# Designing a minibinder for riboflavin synthase

The starting design is a helical minibinder of 81 residues, set against riboflavin synthase from Planctomycetia. Every structure and every change in binding described here comes from a computer prediction, with no laboratory measurement behind it.

Target sequence: MFTGLVESVGQLSAVVEQPPGRRLVIAAPSFRDADPTRDVKLGDSIAINGCCLTVVEIDGDELSFEAGEETLSRTNLGELTAGSTVNLERSLAVGDRMGGHYVTGHVDCVGQLIERVDDPPWANLKFSVPAPFAHQIVAKGSIAVDGISLTVVDVGADYLTVALIPHTLDATTLGGRQVGDRINLETDLLAKYVQRTLQFGNANDQADANKPASPINTPWSPQS

Starting binder: QRRRLDLSALLREPERAHELVAEYAAEYDGRSFKRRLYAAIFRAMRPGPEGRERRIANALRVVLAEEAGDPELLAAYQRAQ

A model of the two together, with the target as the first chain:
Amino acid sequence: MFTGLVESVGQLSAVVEQPPGRRLVIAAPSFRDADPTRDVKLGDSIAINGCCLTVVEIDGDELSFEAGEETLSRTNLGELTAGSTVNLERSLAVGDRMGGHYVTGHVDCVGQLIERVDDPPWANLKFSVPAPFAHQIVAKGSIAVDGISLTVVDVGADYLTVALIPHTLDATTLGGRQVGDRINLETDLLAKYVQRTLQFGNANDQADANKPASPINTPWSPQS
Amino acid sequence: QRRRLDLSALLREPERAHELVAEYAAEYDGRSFKRRLYAAIFRAMRPGPEGRERRIANALRVVLAEEAGDPELLAAYQRAQ
């Protein structure tokens, strides 16, 4: 579980083919602590451009992850090569305060940077959004772009826009993104649940105090 | 004077609920409100997948009623948990 507050930018040291997937080796020196009990451990979850992966090997400042074929094809992780930069965020510990918004680390789709207008020290970015996902995005709502929690300025049928403050440009990969670059998108969990919550309430308003909470024949299935 | 969340509008147009909640939160600096929404989702997810959607819905209704200042709906939703 993540917040979309990127902790650091890592750099790929290596990409090793491991069919049907790949091993990603990422230099993350900022995750080393003077107190080694605070270091990253085997089995930890880390968001890499907003994609949650598990640490499978640690060698000094280098962390290794295994990315399967589905992850590589459905995210921008399939494009990574040695020297590529990525946004990194460690998973929330129990009791951590939430900045940003709720980010699961399960990328919904890939968009592209289609327009960048620098207004120093700020920048305005426009990203394409695959049409099935655009309905989950609203102006003034939250979106995760390559694992970065951002506020949506405008949204249309197949795009969204954001305004980036200097800190975001300096501290994340977005400062170096160019038109044509593919970025990972995760839509806000509030998009899923707020509407459904009110639909349940509408269907059962008069009996909410006396009705059981368990549906018998719901139209949806639990997802993993 | 602080404007309250318009729960009646949300109930009339549930398909716009995310938009209306986002607009409300932006207008009234609702970081505490958004944090309570996410905390409700996170807490309701912990017991596991069985009944999860219903638990999330119940928890969110309480937060929405609190922010709307609707004590009758708040009490009804709290009893339903």

The binder gathers around the target helix running from Leu189 to Gln199. Binder helices 3 and 4 meet its Leu190, Tyr193 and Thr197, helix 1 reaches Leu198, and helix 2 extends from Val194 toward Val138 and Lys140. Binder Tyr38 and Phe42 lie against target Tyr102.

All mutations are in the binder; Met1 and every residue numbered above 81 belong to the target. Each mutant is built from, and compared with, the best design so far, called the incumbent.

1. What does p.His18Leu/p.Leu37Met/p.Tyr38Met do? His18 touches target Val138, Leu190 and Ala191, and Leu37 touches Leu190. Tyr38 lies among Met98, His101, Tyr102 and Leu190 and hydrogen-bonds to Asp188. The mutant scores below the starting design, which stays. Leu18 reaches Val194 and Met37 keeps Leu190, but the binder shifts, losing the Asp188 bond and another from Lys34 to Ser142. No single mutation can be blamed.

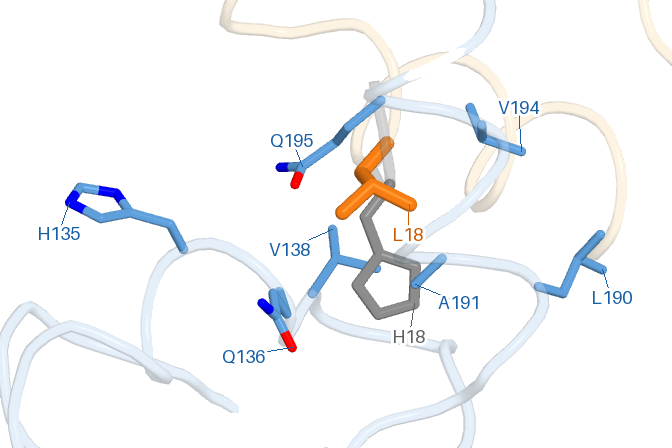
p.His18Leu near target Val138, Ala191 and Val194, with the old side chain gray, the new one orange and target residues blue. Here and below, any dashes link polar atoms that lie close in one sampled model; the description keeps to bonds found in a majority of the models.

2. How does p.Leu5Phe/p.His18Leu/p.Glu23Asp fare? Leu5 has no stable target contact, His18 sits by Val138 and Ala191, and Glu23 only grazes Lys140. Predicted affinity increases, and this mutant becomes the incumbent. In an adjusted pose, Leu18 rests on Gln136, Val138 and Ala191, Asp23 forms a salt bridge with Lys140, and Phe5 stays off the target. Both the nonpolar fit and the charge pair could contribute.

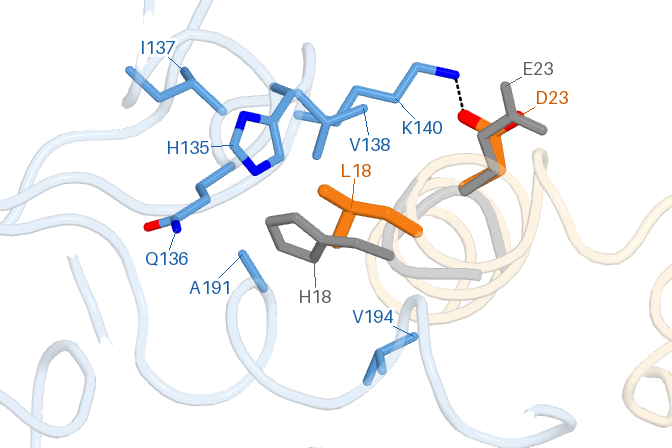
p.His18Leu and p.Glu23Asp beside target Gln136, Val138, Lys140 and Ala191.

3. What follows from p.Tyr38Phe/p.Ala57Tyr/p.Asn58Asp? Tyr38 bonds to target Asp188, Ala57 lies against Thr197 and Phe200, and Asn58 has no regular partner. The mutant is far less likely to bind, by the model, which cannot place it reliably. A bulky tyrosine at 57 may crowd the target helix, though the three effects cannot be separated.

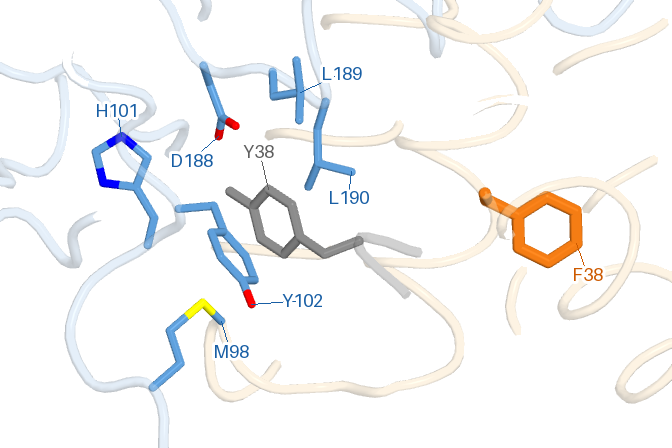
p.Tyr38Phe, overlaid on the earlier pose, near target Tyr102, Asp188 and Leu190.

4. Where does p.Arg54Leu/p.Ile56Glu/p.Tyr77Ala lead? Arg54 contacts target Phe200, Ile56 rests on Tyr193, and Tyr77 brushes Leu198. The calculation strongly disfavors the mutant and yields no dependable pose. Glu56 is a plausible cause, since it puts a charge where a hydrocarbon side chain covered an aromatic ring.

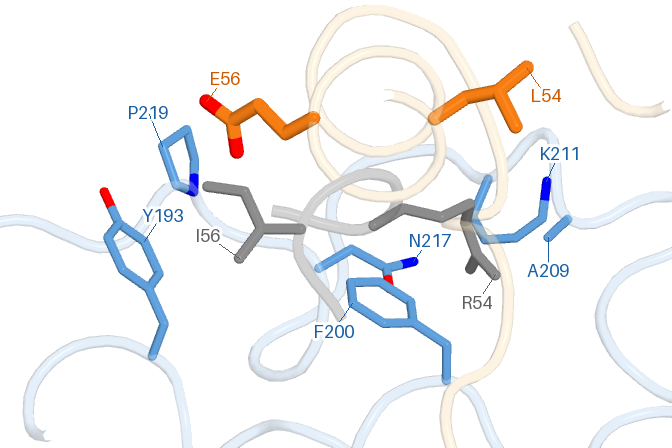
p.Arg54Leu and p.Ile56Glu, overlaid on the earlier pose, near target Tyr193 and Phe200.

5. What about p.Leu10Ile/p.Ile41Leu/p.Arg61His? Leu10 skims target Thr197 and Leu198, Ile41 meets Leu189, Leu190 and Tyr193, and Arg61 hydrogen-bonds to the Thr197 backbone. Predicted affinity decreases. Leu41 keeps the same partners, while His61 turns to Leu198 and Trp220. The binder moves, and Leu11, Pro14 and Ala17 lose their hold on the target helix, which the new contacts apparently fail to offset.

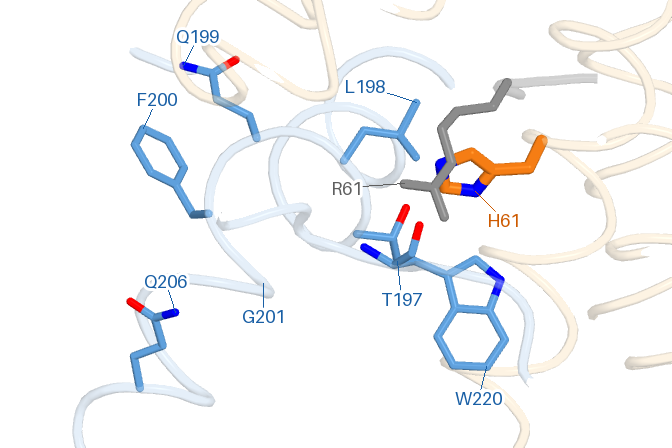
p.Arg61His near target Thr197, Leu198 and Trp220.

6. How does the model respond to p.Phe42Met? Phe42 lies against target Met1, Tyr102 and Leu189. The mutant scores level with the incumbent, which is retained. Met42 gives up Leu189 but keeps the other partners, suggesting that a flexible nonpolar chain can stand in for the ring.

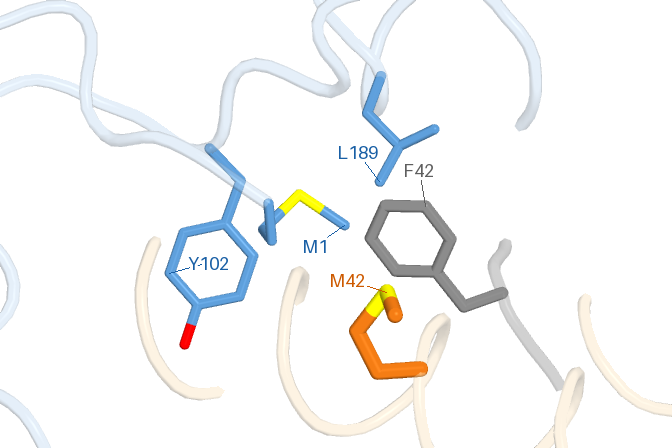
p.Phe42Met beside target Met1, Tyr102 and Leu189.

7. What happens with the reversal p.Leu18His? Leu18 touches target Gln136, Val138 and Ala191. The mutation is predicted to destabilize the complex. His18 trades Gln136 for Leu190, while binder Val21 loses Val194 and Ile41 loses Leu190. This comparison isolates the benefit of Leu18, probably because a largely nonpolar patch suits leucine better than a polar imidazole.

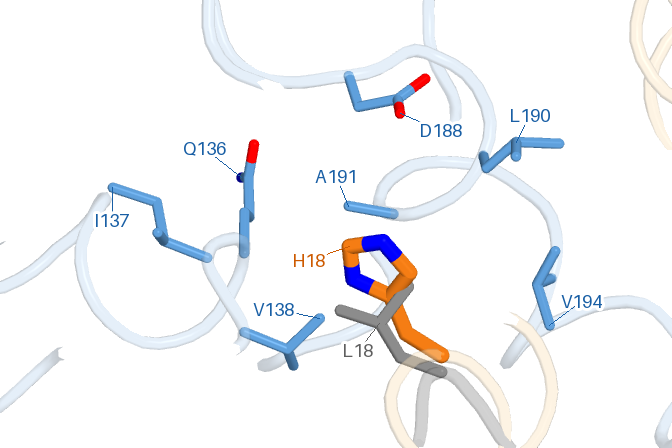
p.Leu18His near target Gln136, Val138, Leu190 and Ala191.

8. What is the effect of p.Leu60Gln? Leu60 nestles among target Tyr193, Val194 and Thr197. Predicted affinity falls steeply, and no trustworthy pose emerges. Glutamine is similar in size, but its amide would probably be buried without good hydrogen-bond partners.

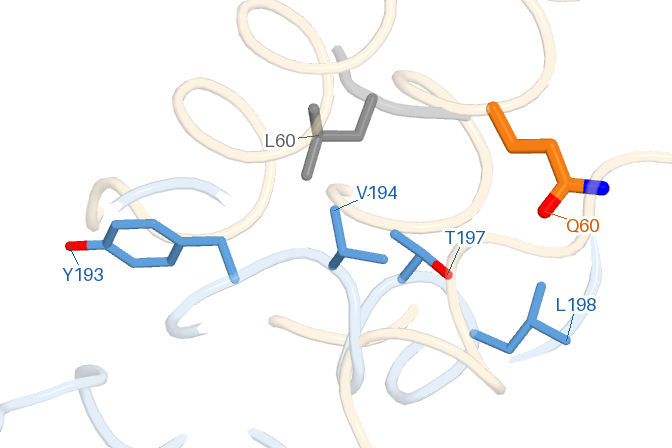
p.Leu60Gln, overlaid on the earlier pose, beside target Tyr193, Val194 and Thr197.

9. And p.Leu60Asn, at the same spot between target Tyr193, Val194 and Thr197? This mutant scores far below the incumbent and also lacks a reliable pose. Asparagine is branched much like leucine, so the two amide results together point to a need for nonpolar character here.

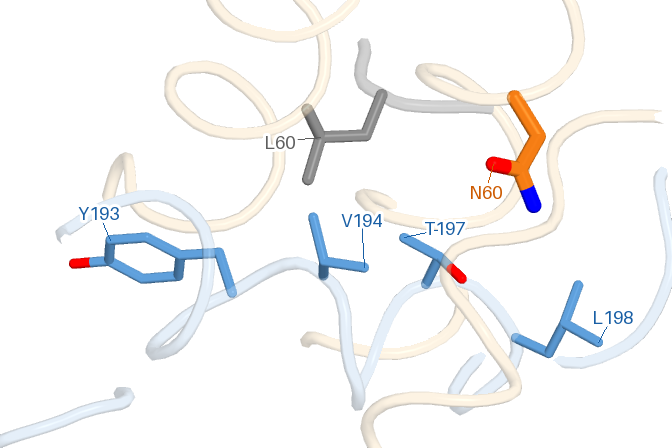
p.Leu60Asn, overlaid on the earlier pose, beside target Tyr193, Val194 and Thr197.

10. How does p.Leu11Ile/p.Arg35Asn/p.Glu53Asp compare? Leu11 contacts target Leu198, Arg35 contacts Met98, and Glu53 touches Phe200 and pairs with Arg196. Predicted affinity is essentially unchanged, so the incumbent stays. Ile11 only grazes Leu198 and Asn35 leaves the target, but Asp53 preserves the salt bridge. Either acid seems able to reach Arg196.

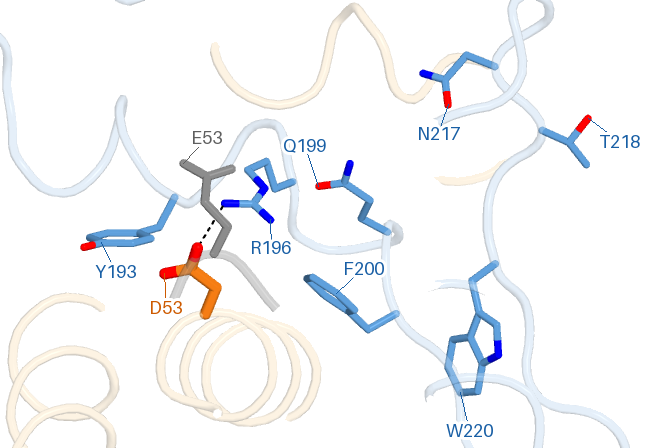
p.Glu53Asp near target Arg196 and Phe200.

11. What comes of p.Ile41Val? Ile41 spans target Leu189, Leu190 and Tyr193. The calculation is about indifferent, and the mutation is not adopted. In a shifted pose, the shorter Val41 keeps only Tyr193, so the leucine contacts appear dispensable at this position.

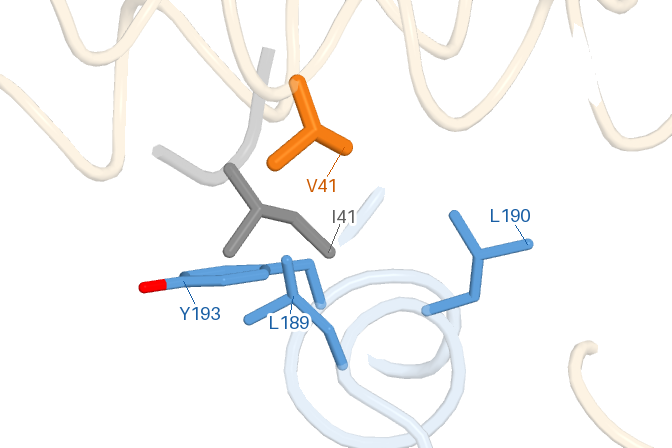
p.Ile41Val beside target Leu189, Leu190 and Tyr193.

12. How does p.Arg35Ile/p.Arg54Trp/p.Tyr77Gln perform? Arg35 touches target Met98, Arg54 touches Phe200, and Tyr77 just reaches Leu198. By the model, the mutant is much less likely to bind. Ile35 and Trp54 keep those partners, but the binder shifts, and Gln77 and Leu11 come away from Leu198. Such modest contact changes do not explain so large a drop.

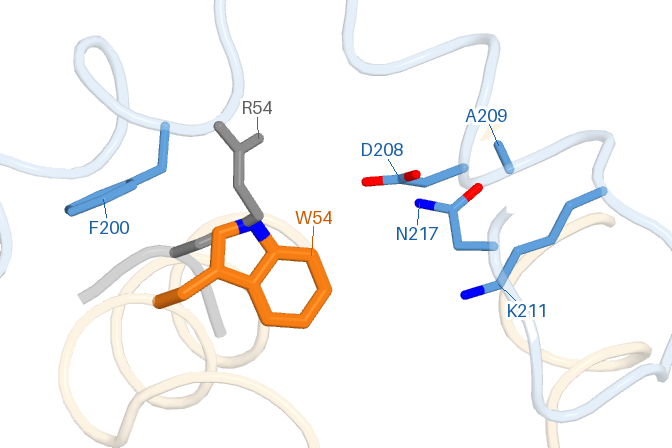
p.Arg54Trp near target Phe200 and Lys211.

13. What does p.Ile41Leu/p.Phe42Gln/p.Arg54Trp bring? Ile41 lies on target Leu189, Leu190 and Tyr193, Phe42 on Met1, Tyr102 and Leu189, and Arg54 on Phe200. The combination is predicted to destabilize the complex severely. Leu41 swaps Leu189 for Tyr102, Gln42 keeps only Met1, Trp54 has no lasting contact, and the shifted binder loosens at Ala57 and Leu60. The polar Gln42 may be at fault, but Leu41 and Trp54 each occurred in an earlier disfavored mutant too.

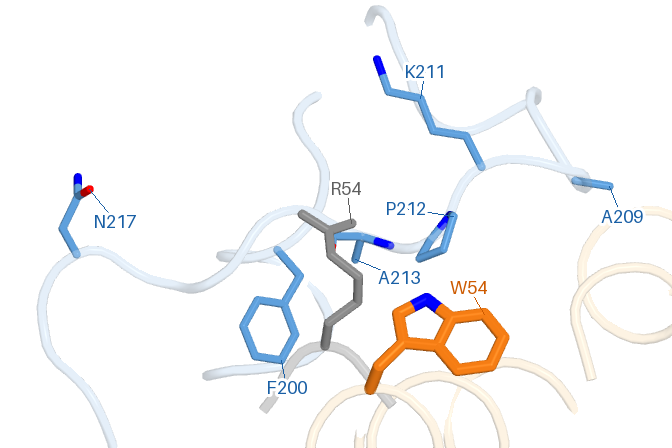
p.Arg54Trp near target Phe200, Lys211 and Pro212.

14. What does p.Tyr38Met do alone? Tyr38 contacts target Met98, Tyr102 and Leu190 and hydrogen-bonds to Asp188. The mutant is favored by the calculation and becomes the incumbent. Met38 settles against Tyr102, Leu189 and Leu190, and the binder repositions so that Ala17 meets Leu198 and Gln199, with a backbone hydrogen bond between Glu15 and Gln199. A flexible nonpolar fit seems to outweigh the lost Asp188 bond. Mutant 1 also carried Leu18 and Met38, so its decline may reflect Met37 or the absence of Phe5 and Asp23.

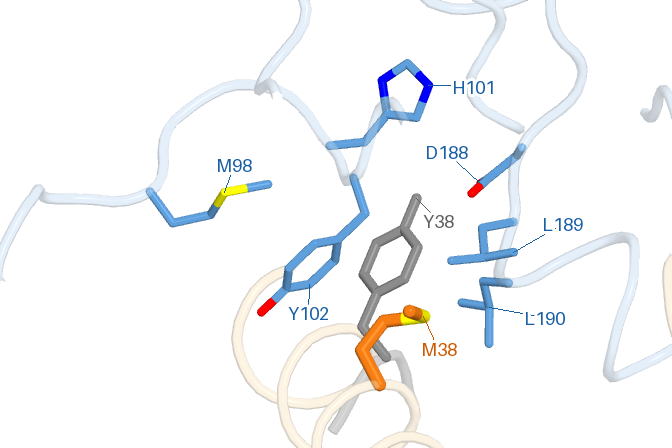
p.Tyr38Met among target Tyr102, Asp188, Leu189 and Leu190.

15. How does p.Pro14Asp turn out? Pro14, in a binder loop, lightly touches target Leu198 and Gln199. The mutant scores well below the incumbent and has no credible pose. So light a contact hardly accounts for this. Proline's rigidity may shape the loop that presents Glu15 and Ala17, or a charge may sit poorly beside Leu198.

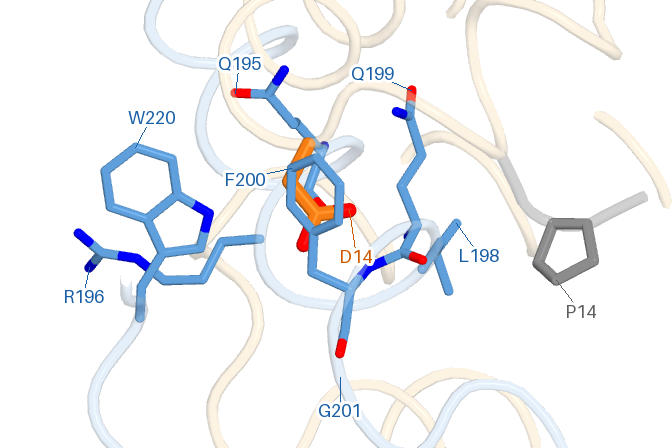
p.Pro14Asp, overlaid on the earlier pose, near target Leu198 and Gln199.

16. What changes with p.Arg54Leu alone? In the current pose, Arg54 has no consistent target partner. Predicted affinity holds about steady, and the incumbent remains. Although the binder moves, Leu54 also stays clear of the target. This hints that the other mutations caused the decline of mutant 4, though its background differed.

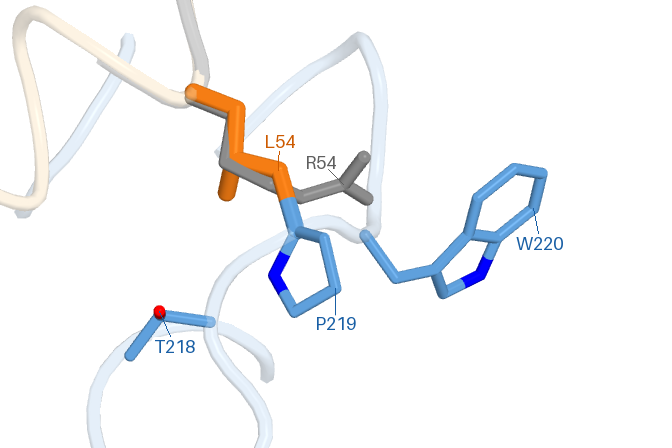
p.Arg54Leu near target Pro219 and Trp220, with the old binder overlaid on the new pose.

17. What results from p.Ala17Gly? Ala17 rests against target Leu198 and Gln199. Predicted affinity decreases sharply. Gly17 merely skims Val194 and Leu198, and in the shifted pose Leu18 loses its backbone hydrogen bond with Gln199 and Leu60 loses Leu198. The methyl group probably both fills a small gap and steadies helix 2, since glycine favors helices much less than alanine does.

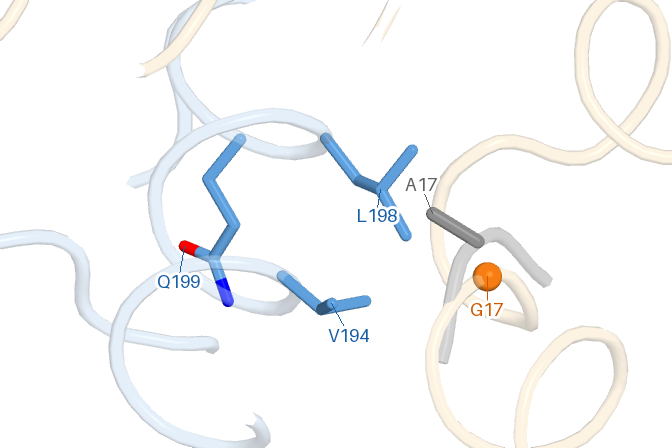
p.Ala17Gly beside target Val194, Leu198 and Gln199.

18. What does p.Leu73Phe do? Leu73, in binder helix 5, makes no sustained target contact. The mutation is heavily disfavored by the calculation. Phe73 does not reach the target either, yet the pose changes, with Leu18 losing its bond to Gln199 and Ile56 leaving Thr197. The effect is presumably indirect, perhaps because the larger ring disturbs the binder's own packing.

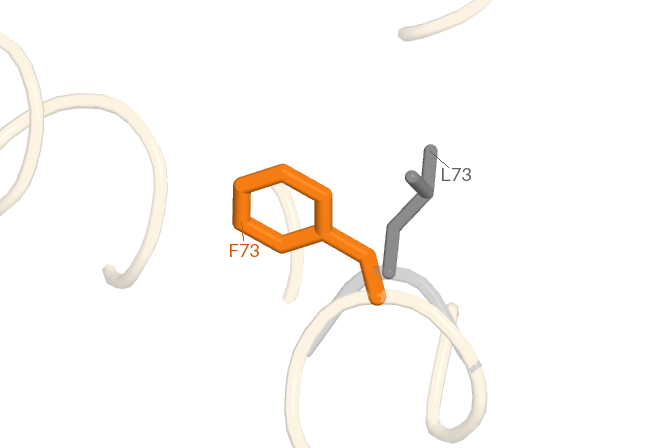
p.Leu73Phe, with the old binder overlaid on the new pose and no target residue close enough to draw.

The best design is mutant 14, p.Leu5Phe/p.His18Leu/p.Glu23Asp/p.Tyr38Met relative to the start. It scores far above the starting design, and its interface is predicted with confidence.

Final binder: QRRRFDLSALLREPERALELVADYAAEYDGRSFKRRLMAAIFRAMRPGPEGRERRIANALRVVLAEEAGDPELLAAYQRAQ

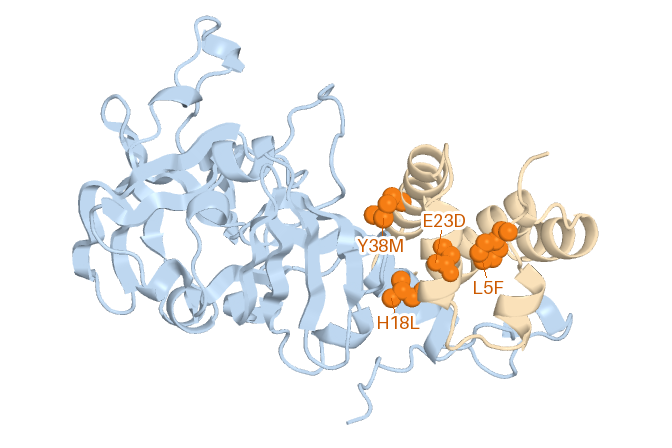
The final complex, with the target pale blue, the binder pale orange and side chains that differ from the start as orange spheres.

For this target, the predictions favor nonpolar coverage of the helix from Leu189 to Gln199. Binder Leu18 against Val138, Ala191 and Val194, and Met38 against Tyr102, Leu189 and Leu190, each have support from a single substitution. So do Leu60 on Val194 and Leu198, and Ala17 and Pro14 near the helix end. Position 41 accepted isoleucine or valine, position 42 phenylalanine or methionine, and Ile56 on Tyr193 is probably best kept nonpolar. At the edges, acids at 23 and 53 pair with target Lys140 and Arg196, though neither was tested alone.

The predictions argue against amides at 60, histidine at 18, glycine at 17, aspartate at 14 and phenylalanine at 73. Glu56, Tyr57, Gln42 and Trp54 also warrant caution, although they appeared only alongside other mutations.